User: How can a binder grip a surface where exposed hydrophobic side chains and prolines lie among charged residues? My target is a response regulator from Rhodobacterales, and my starting design is a 75-residue helical minibinder.

Target: MKRSNTVLIIEEDASIRFMMREIARALDIKVETAGSSGEGLSWLRARPWHFAMLILNLDIRQSGDDDTVERIRDDQQAGVREIPIIGMMEKCQGPDSTAFTQLRVDSCLRKPVTPAELLALTDRYTSPLATSEP

Starting binder: SSEERRRKFRELLELFEELKRRIKELEERDPEKAKSFLRYFIRFREDVDEEFLVKNPRILEALRFAVEKLLREIR

Co-folded model of the target and the binder:
């Protein structure tokens, strides 16, 4: 199955969501932003191959029994289980750091995310031929 | 053109200087809010390199838009 070029972002802070959406718009990156893990997971499950990657705020993982990454990786649908996951967190050394291995994500971003970082990640996980020409 | 992109880079530097000034002013009135804007300033400033941004005009424009948005929000 081939994924579309839409990025799913799960971030509870509305200000961060709005900034990321506007950065994505300026970079011509398709995004859908969810304000909760439950909302984001529902969207992913409804369209398991629609999203090229998931950017997930990992700081919320520290507040109880909620383990969104585990729920994704245990899902019955291959499109959900196999989605590339990029963790957003305050203490991360960047997208190429291997420190995130214990977090079971493919890469991480230090918050706040910069335009250069977002573009580099989307270039890695999206198809450059997604542009339609008449 | 390269000349237009270098002009836009200089304009971006002016926006960053204005944001820095506004953060300093806000720090006296609302230090917690000022910390939030400072985090954006520090992170976005990491991308500010003339040759990099001239070669990457989409990133240049995304940075300009983001800093302009911060300037509107900080008042």
């Amino acid at each position: 199955m081939k994924r579309s070029n839409t990025v799913l972002i799960i971030e509870e802070d509305a200000s961060i969501r709005f900034m990321m959406r506007e950065i994505a718009r300026a970079l011509d990156i398709k995004v859908e932003t969810a304000g909760s893990s439950g909302e984001g997971l529902s969207w992913l499950r409804a369209r398991p191959w629609h999203f090229a990657m998931l950017i997930l705020n990992l700081d919320i993982r520290q507040s109880g029994d909620d383990d969104t990454v585990e729920r994704i990786r245990d899902d019955q649908q291959a499109g959900v289980r196999e989605i590339p996951i990029i963790g957003m967190m305050e203490k991360c050394q960047g997208p190429d750091s291997t420190a995130f291995t214990q977090l079971r994500v493919d890469s991480c971003l230090r918050k706040p995310v910069t335009p250069a970082e977002l573009l580099a990640l989307t270039d890695r996980y999206t198809s450059p031929l997604a542009t339609s020409e008449p | 053109s390269s000349e237009e992109r270098r002009r836009k880079f200089r304009e971006l530097l002016e926006l960053f200087e204005e944001l820095k000034r506004r953060i300093k002013e806000l720090e006296e009135r609302d230090p917690e809010k000022a910390k939030s804007f400072l985090r954006y300033f520090i992170r976005f400033r990491e991308d500010v390199d003339e040759e990099f941004l001239v070669k990457n005009p989409r990133i240049l424009e995304a940075l300009r838009f983001a800093v302009e948005k911060l300037l509107r929000e900080i008042r």

Reply: It has to cover the nonpolar patch, around target M19, I23, P112 and P115, while leaving nearby charges such as target E22, R110 and E117 with either water or a partner. All structures and outcomes here are computed, with no experimental check.

User: Take each step against the parent, the best design so far. Does R39L/F44P/I59W in the binder damage the interface?

Reply: Yes, binding likely suffers badly. In the parent, R39 pairs with target E90, F44 lies against target M19, I23, T114 and P115, and I59 meets target A116 and L119. The variant cannot be placed reliably. Proline removes the ring and may distort helix 2, but the three effects are not separable.

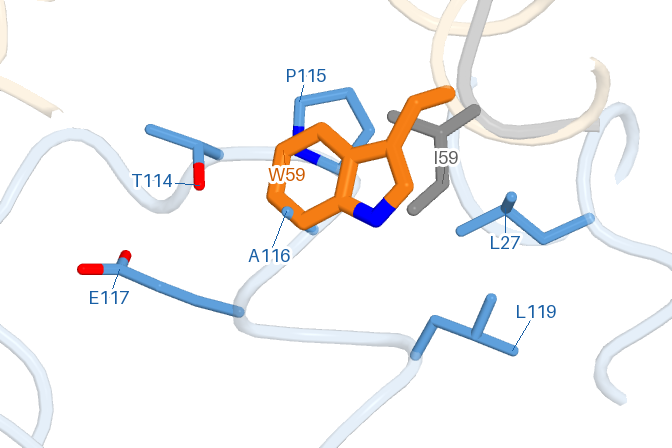
I59W, with the variant laid onto the parent's pose, shows the old side chain in gray, the new in orange and target residues including A116 and L119 in blue. Only one of the repeated predictions is pictured each time, with dashes for its possible hydrogen bonds; a bond that most other predictions lack is treated as absent in the text.

User: If we introduce E73M, should we expect improvement?

Reply: Yes, improvement is expected, and this becomes the parent. E73, in helix 4, has no steady partner, whereas methionine rests on target F18 and M19, plausibly extending the hydrophobic cover. Binder K69 also gains a salt bridge to target E22, while binder F52 slips off target A116.

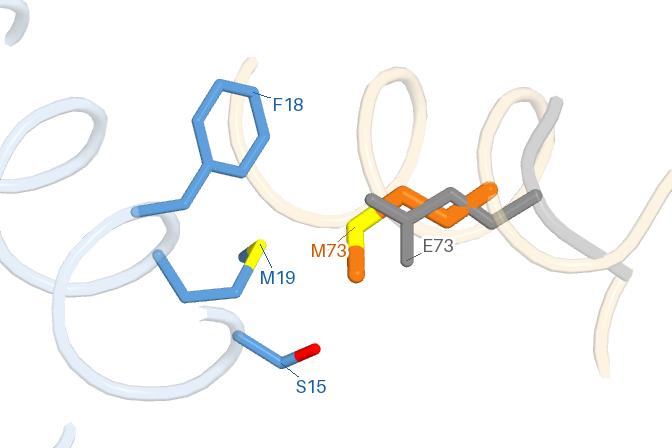
E73M is shown beside target S15, F18 and M19.

User: Does K8Q leave affinity intact?

Reply: Yes, predicted affinity is intact. Neither side chain at this helix 1 position engages the target. A tie leaves the parent unchanged.

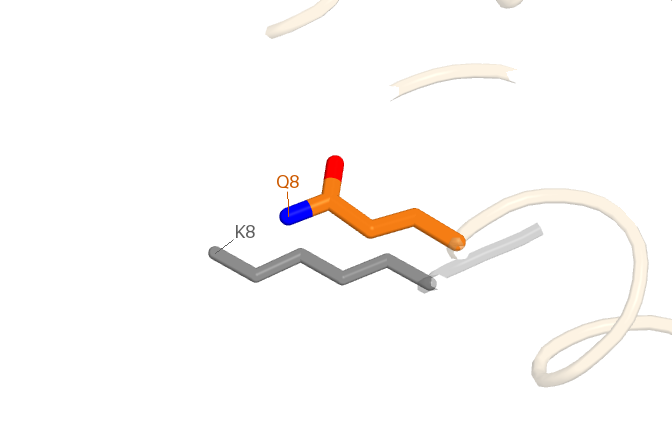
K8Q is shown with no target residue close enough to draw.

User: Does E46Q/L63N/L70Y reduce binding?

Reply: Yes, predicted binding falls sharply, with no dependable pose. The parent's E46 pairs with target R110, and its L63 and L70 touch target P115 and M19 respectively. Lost charge, added polarity or extra bulk could each be responsible.

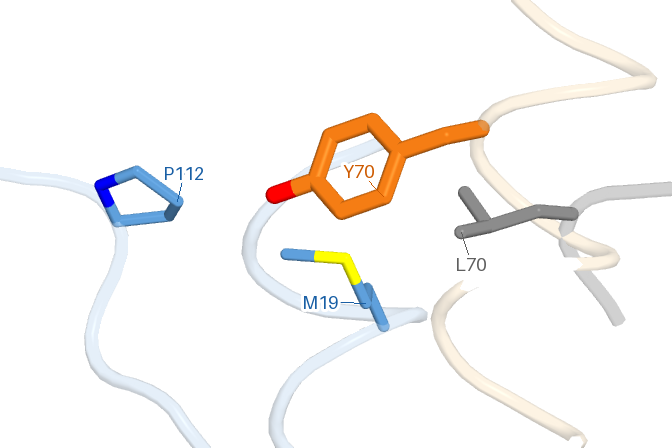
L70Y is shown near target M19 and P112.

User: What would you anticipate from F44H?

Reply: A large predicted decline. F44 sits amid target M19, I23, T114 and P115, and this mutation alone leaves the binder without a convincing placement. The smaller, more polar histidine probably suits that hydrophobic spot poorly.

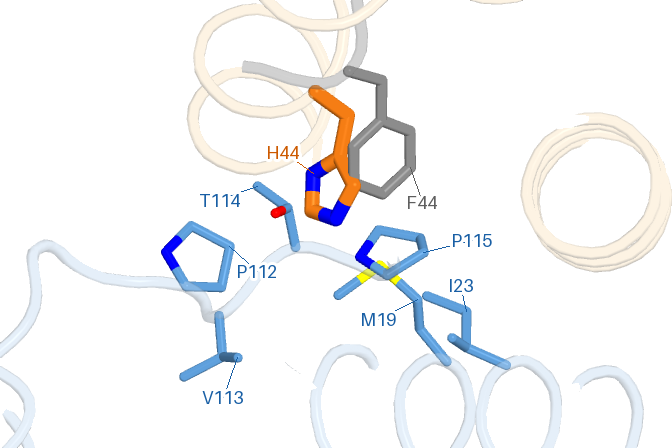
F44H is shown among target M19, I23, T114 and P115.

User: Does Y40N/R43K/F65H harm the interface?

Reply: Yes, binding likely suffers. N40 loses the tyrosine's contact with target M19, H65 loses the phenylalanine's contacts with target E22 and A26, and binder K69 gives up its salt bridge. K43 keeps arginine's main interactions. Lost packing may be the cause, though no mutation is isolated.

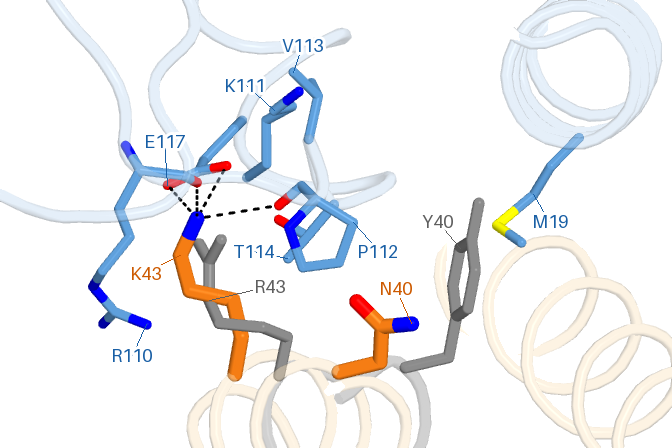
R43K and Y40N are shown with target M19, R110, P112 and E117.

User: Should we expect S36F/I42D/F65H to improve the binder?

Reply: Yes, a gain is predicted, and all three carry forward. F36 reaches target S15, which serine does not. Here H65 keeps the packing against target E22 and A26 and adds a hydrogen bond to that glutamate. Binder K69 trades its salt bridge for contact with target F18, and position 42 stays off the interface. The credit belongs to the set.

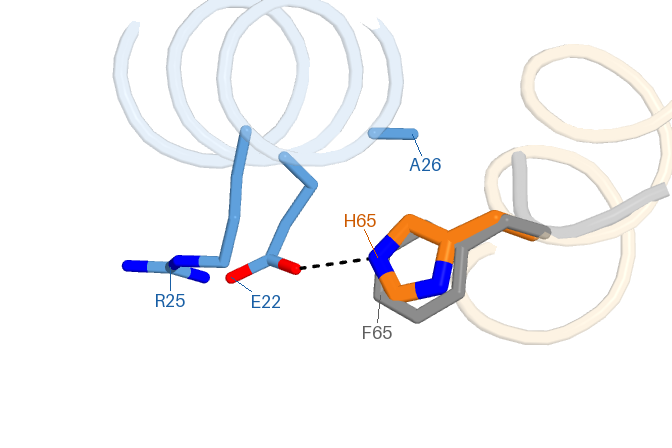
F65H is shown beside target E22, R25 and A26.

User: Does affinity survive R43Y/A66V/L70F?

Reply: No, modelled affinity drops. Y43 still lies along target R110 and P112 but lacks arginine's backbone hydrogen bond and its salt bridge to target E117. V66 meets target I23, and F70 stays on target M19, which binder M73 now leaves. The bulkier helix 4 residues may disturb neighboring packing.

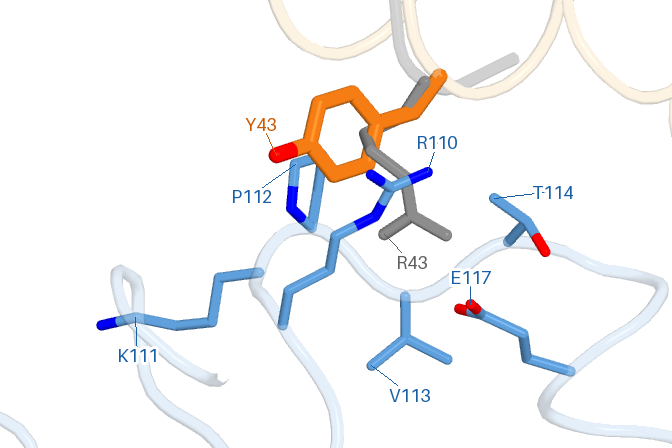
R43Y is shown with target R110, K111, P112 and E117.

User: Does R43A weaken binding?

Reply: No, predicted binding holds. Alanine keeps only a contact with target P112, giving up the hydrogen bond to its backbone, the salt bridge to target E117 and packing on target R110 and T114. Perhaps arginine's gains are offset by sitting near the positive target R110.

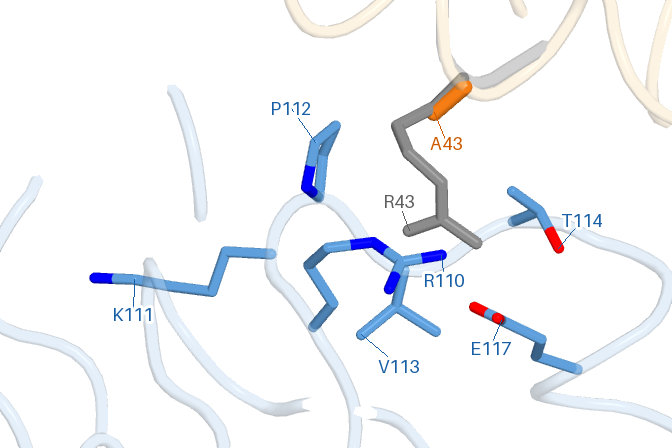
R43A is shown with target R110, P112, T114 and E117.

User: What outcome would F44K/R58K/A66G bring?

Reply: A steep computed decline, with no reliable pose. The parent's R58 hydrogen-bonds to the backbone of target L27, and its A66 grazes target M19 and I23. Putting a charge in F44's hydrophobic seat is a likely cause, given F44H, though glycine may also loosen helix 4.

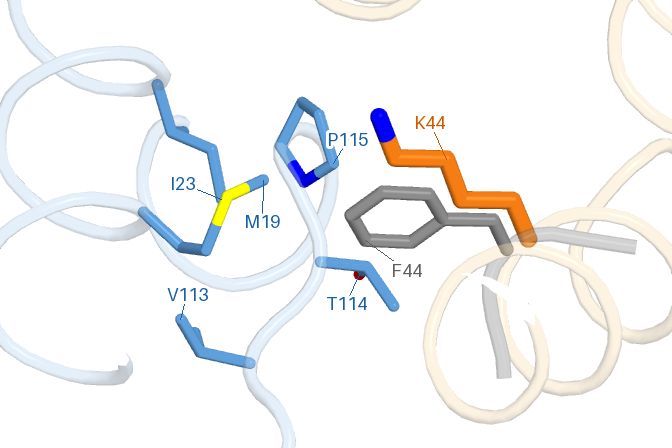
F44K is shown among target M19, I23 and P115.

User: Can you tell me whether D47F damages the interface?

Reply: Binding likely holds. D47, in helix 2, only brushes target T114 and A116, while phenylalanine packs against both and target E117. The extra contact brings no predicted advantage, so the parent stays.

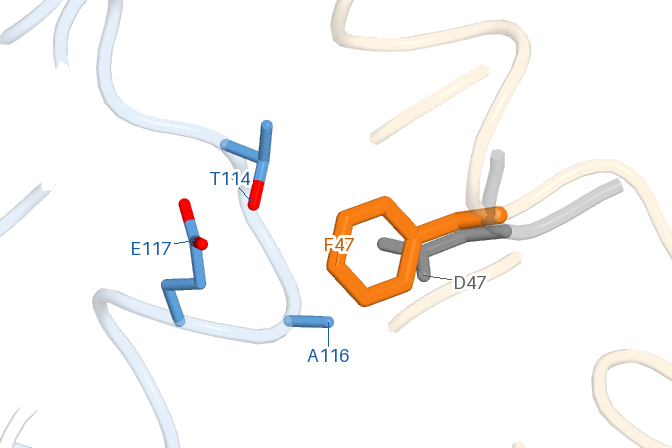
D47F is shown beside target T114, A116 and E117.

User: Would R58A improve the binder?

Reply: No, expect no meaningful change. Alanine loses the hydrogen bond to the backbone of target L27 and hardly reaches that residue, suggesting the bond contributes little.

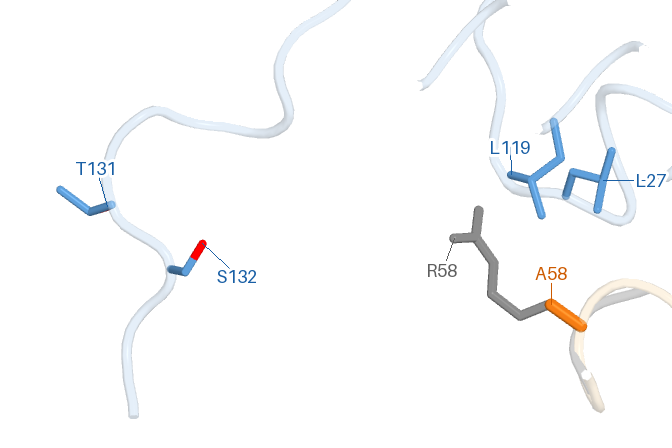
R58A is shown near target L27 and L119.

User: Does R43E/I59F/A66V preserve affinity?

Reply: No, predicted affinity drops greatly. E43 retains only contact with target P112, F59 stays on target A116 and L119, and V66 presses on target I23. Since alanine is tolerated at 43, losing arginine is an insufficient explanation. Glutamate may be repelled by target E117, or the larger residues at 59 and 66 may fit poorly.

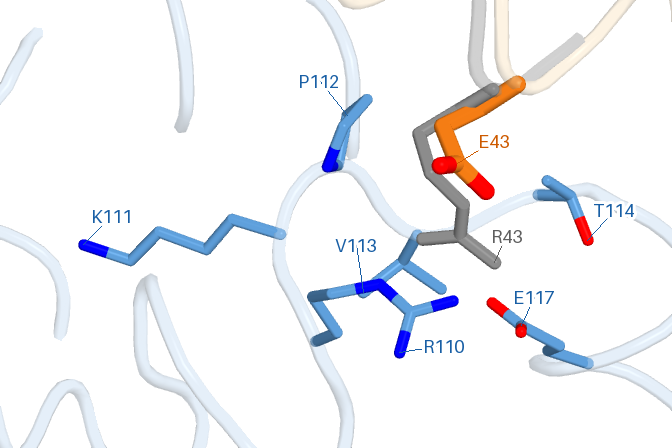
R43E is shown with target R110, P112 and E117.

User: Does F36G/F44Y/D47E reduce binding?

Reply: No, modelled binding holds, and the parent remains. Y44 keeps all of phenylalanine's partners, consistent with a need for a large aromatic ring. G36 loses target S15, while E47 hydrogen-bonds to target T114 and the backbone of target A116. Gains and losses could be cancelling.

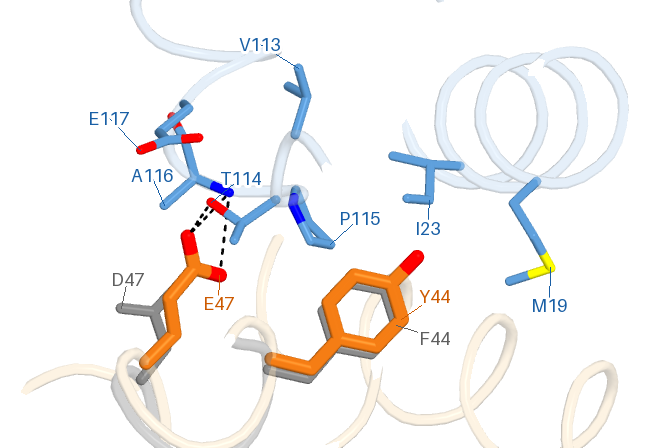
F44Y and D47E are shown with target M19, I23, T114 and A116.

User: What would you anticipate from E28K/F52Y/M73R?

Reply: Essentially no predicted change. R73 loses target M19 but stays on target F18 and hydrogen-bonds to target S15, so its long side chain may stand in for methionine. Position 28 remains off the interface, and either ring at 52 just skims target A116.

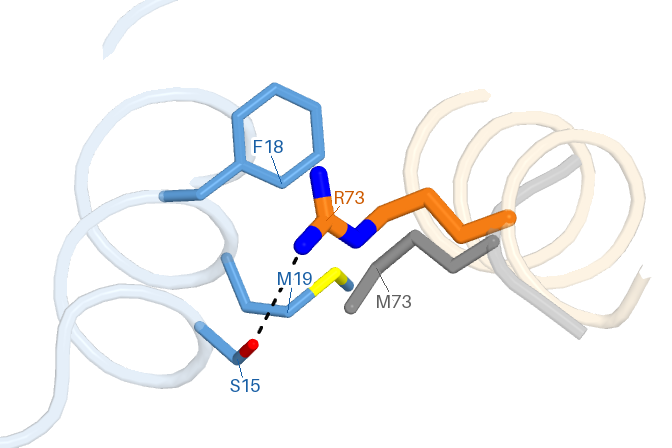
M73R is shown beside target S15, F18 and M19.

User: Is R39E/D47E/R64A damaging?

Reply: No, binding likely stays level. Reversing the charge at 39 breaks the salt bridge to target E90 but preserves packing on target P112. E47 again hydrogen-bonds to target T114 and A116, possibly compensating. Position 64 has no steady partner either way.

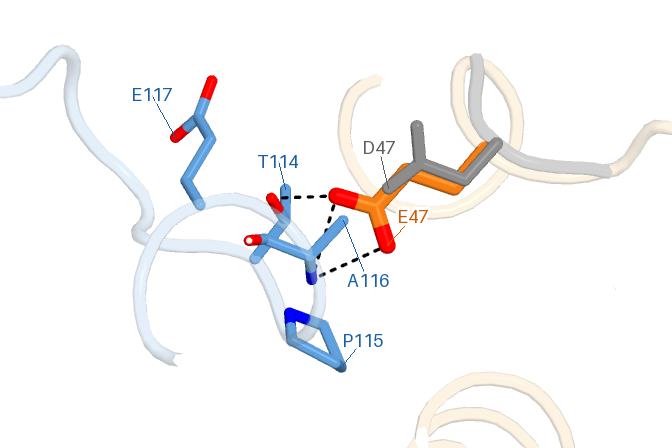
D47E is shown beside target T114, P115 and A116.

User: If we introduce F44M/R58K/L70R, should binding improve?

Reply: No, expect a severe decline, without a trustworthy bound arrangement. Methionine is hydrophobic but lacks F44's flat ring, and arginine brings a charge where L70 covers target M19. Either seems a likelier cause than R58K, since alanine is tolerated there.

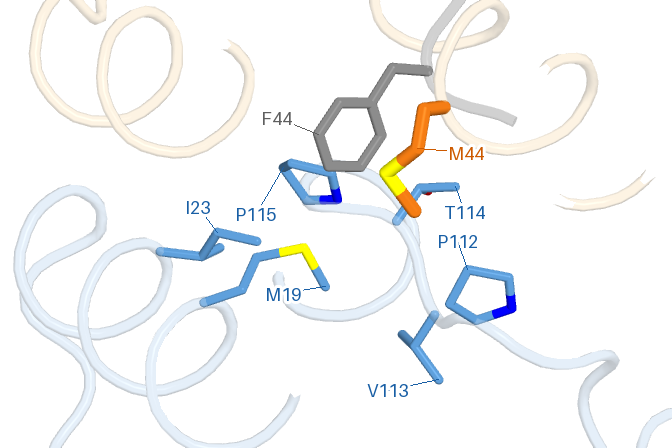
F44M is shown among target M19, I23 and P115.

User: Does Y40I/F44H/H65N leave affinity intact?

Reply: No, computed affinity falls a long way. H44 keeps target T114 and P115 but loses target M19 and I23. I40 lets go of target P112, and N65 lacks the hydrogen bond to target E22. F44H is very harmful alone in an earlier parent, so it may explain much of this.

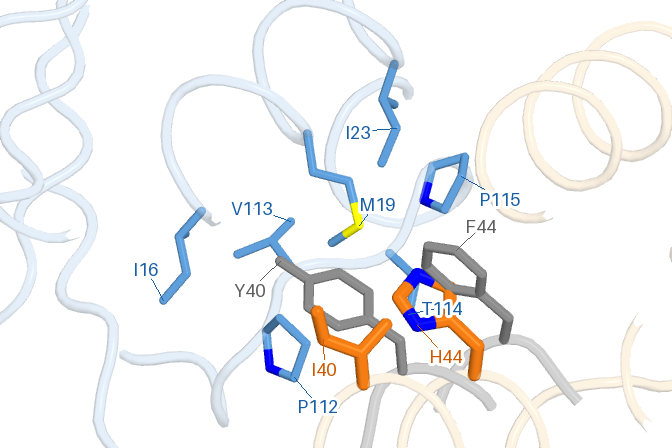
F44H and Y40I are shown with target M19, I23, P112 and P115.

User: Does Y40H reduce binding?

Reply: No, binding is predicted to hold about level. Histidine keeps target P112 and loses target M19, while binder F36 picks up target I16. Position 40 appears to accept a small polar ring that position 44 does not.

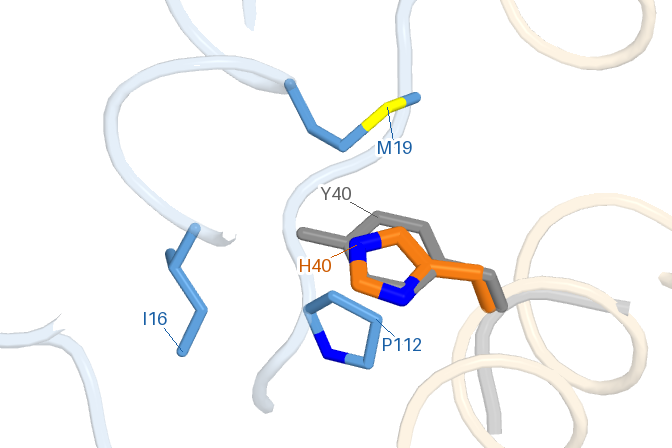
Y40H is shown near target I16, M19 and P112.

User: Which design is best overall?

Reply: The one carrying S36F/I42D/F65H/E73M, predicted to be far better than the start, with a confidently modelled interface.

Final binder: SSEERRRKFRELLELFEELKRRIKELEERDPEKAKFFLRYFDRFREDVDEEFLVKNPRILEALRHAVEKLLRMIR

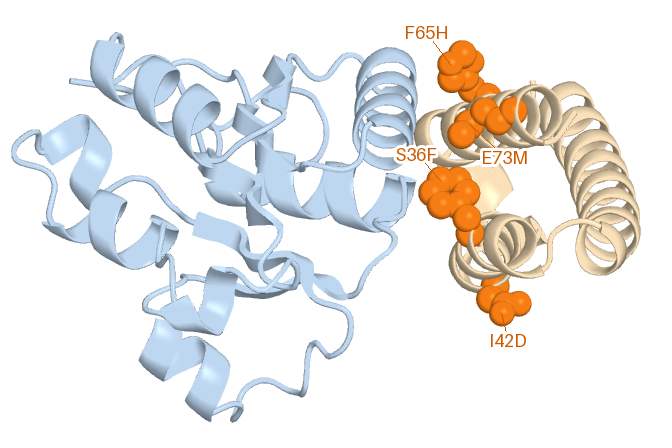
The final complex shows the target in pale blue and the binder in pale orange, with side chains that differ from the start as orange spheres.

User: What does this target want from a binder?

Reply: The predictions favor a large aromatic ring at binder position 44, against target M19, I23, T114 and P115: phenylalanine, or tyrosine in the one combination tried. Around it, they favor keeping the binder's nonpolar I59, A62, L63, A66 and L70, although the evidence there comes only from contacts and combined mutations. A long side chain reaching target F18 from position 73 helps, with methionine the clearest case. Binder F36 and H65, facing target S15 and E22, are favored together with D42.

The polar rim looks more forgiving. Binder R43 and R58 can each become alanine, and extra contacts from 47 bring no predicted gain. The predictions argue against histidine at 44 and, less directly, against proline, lysine or methionine there, glutamate at 43, and added bulk or polarity along the nonpolar face of helix 4.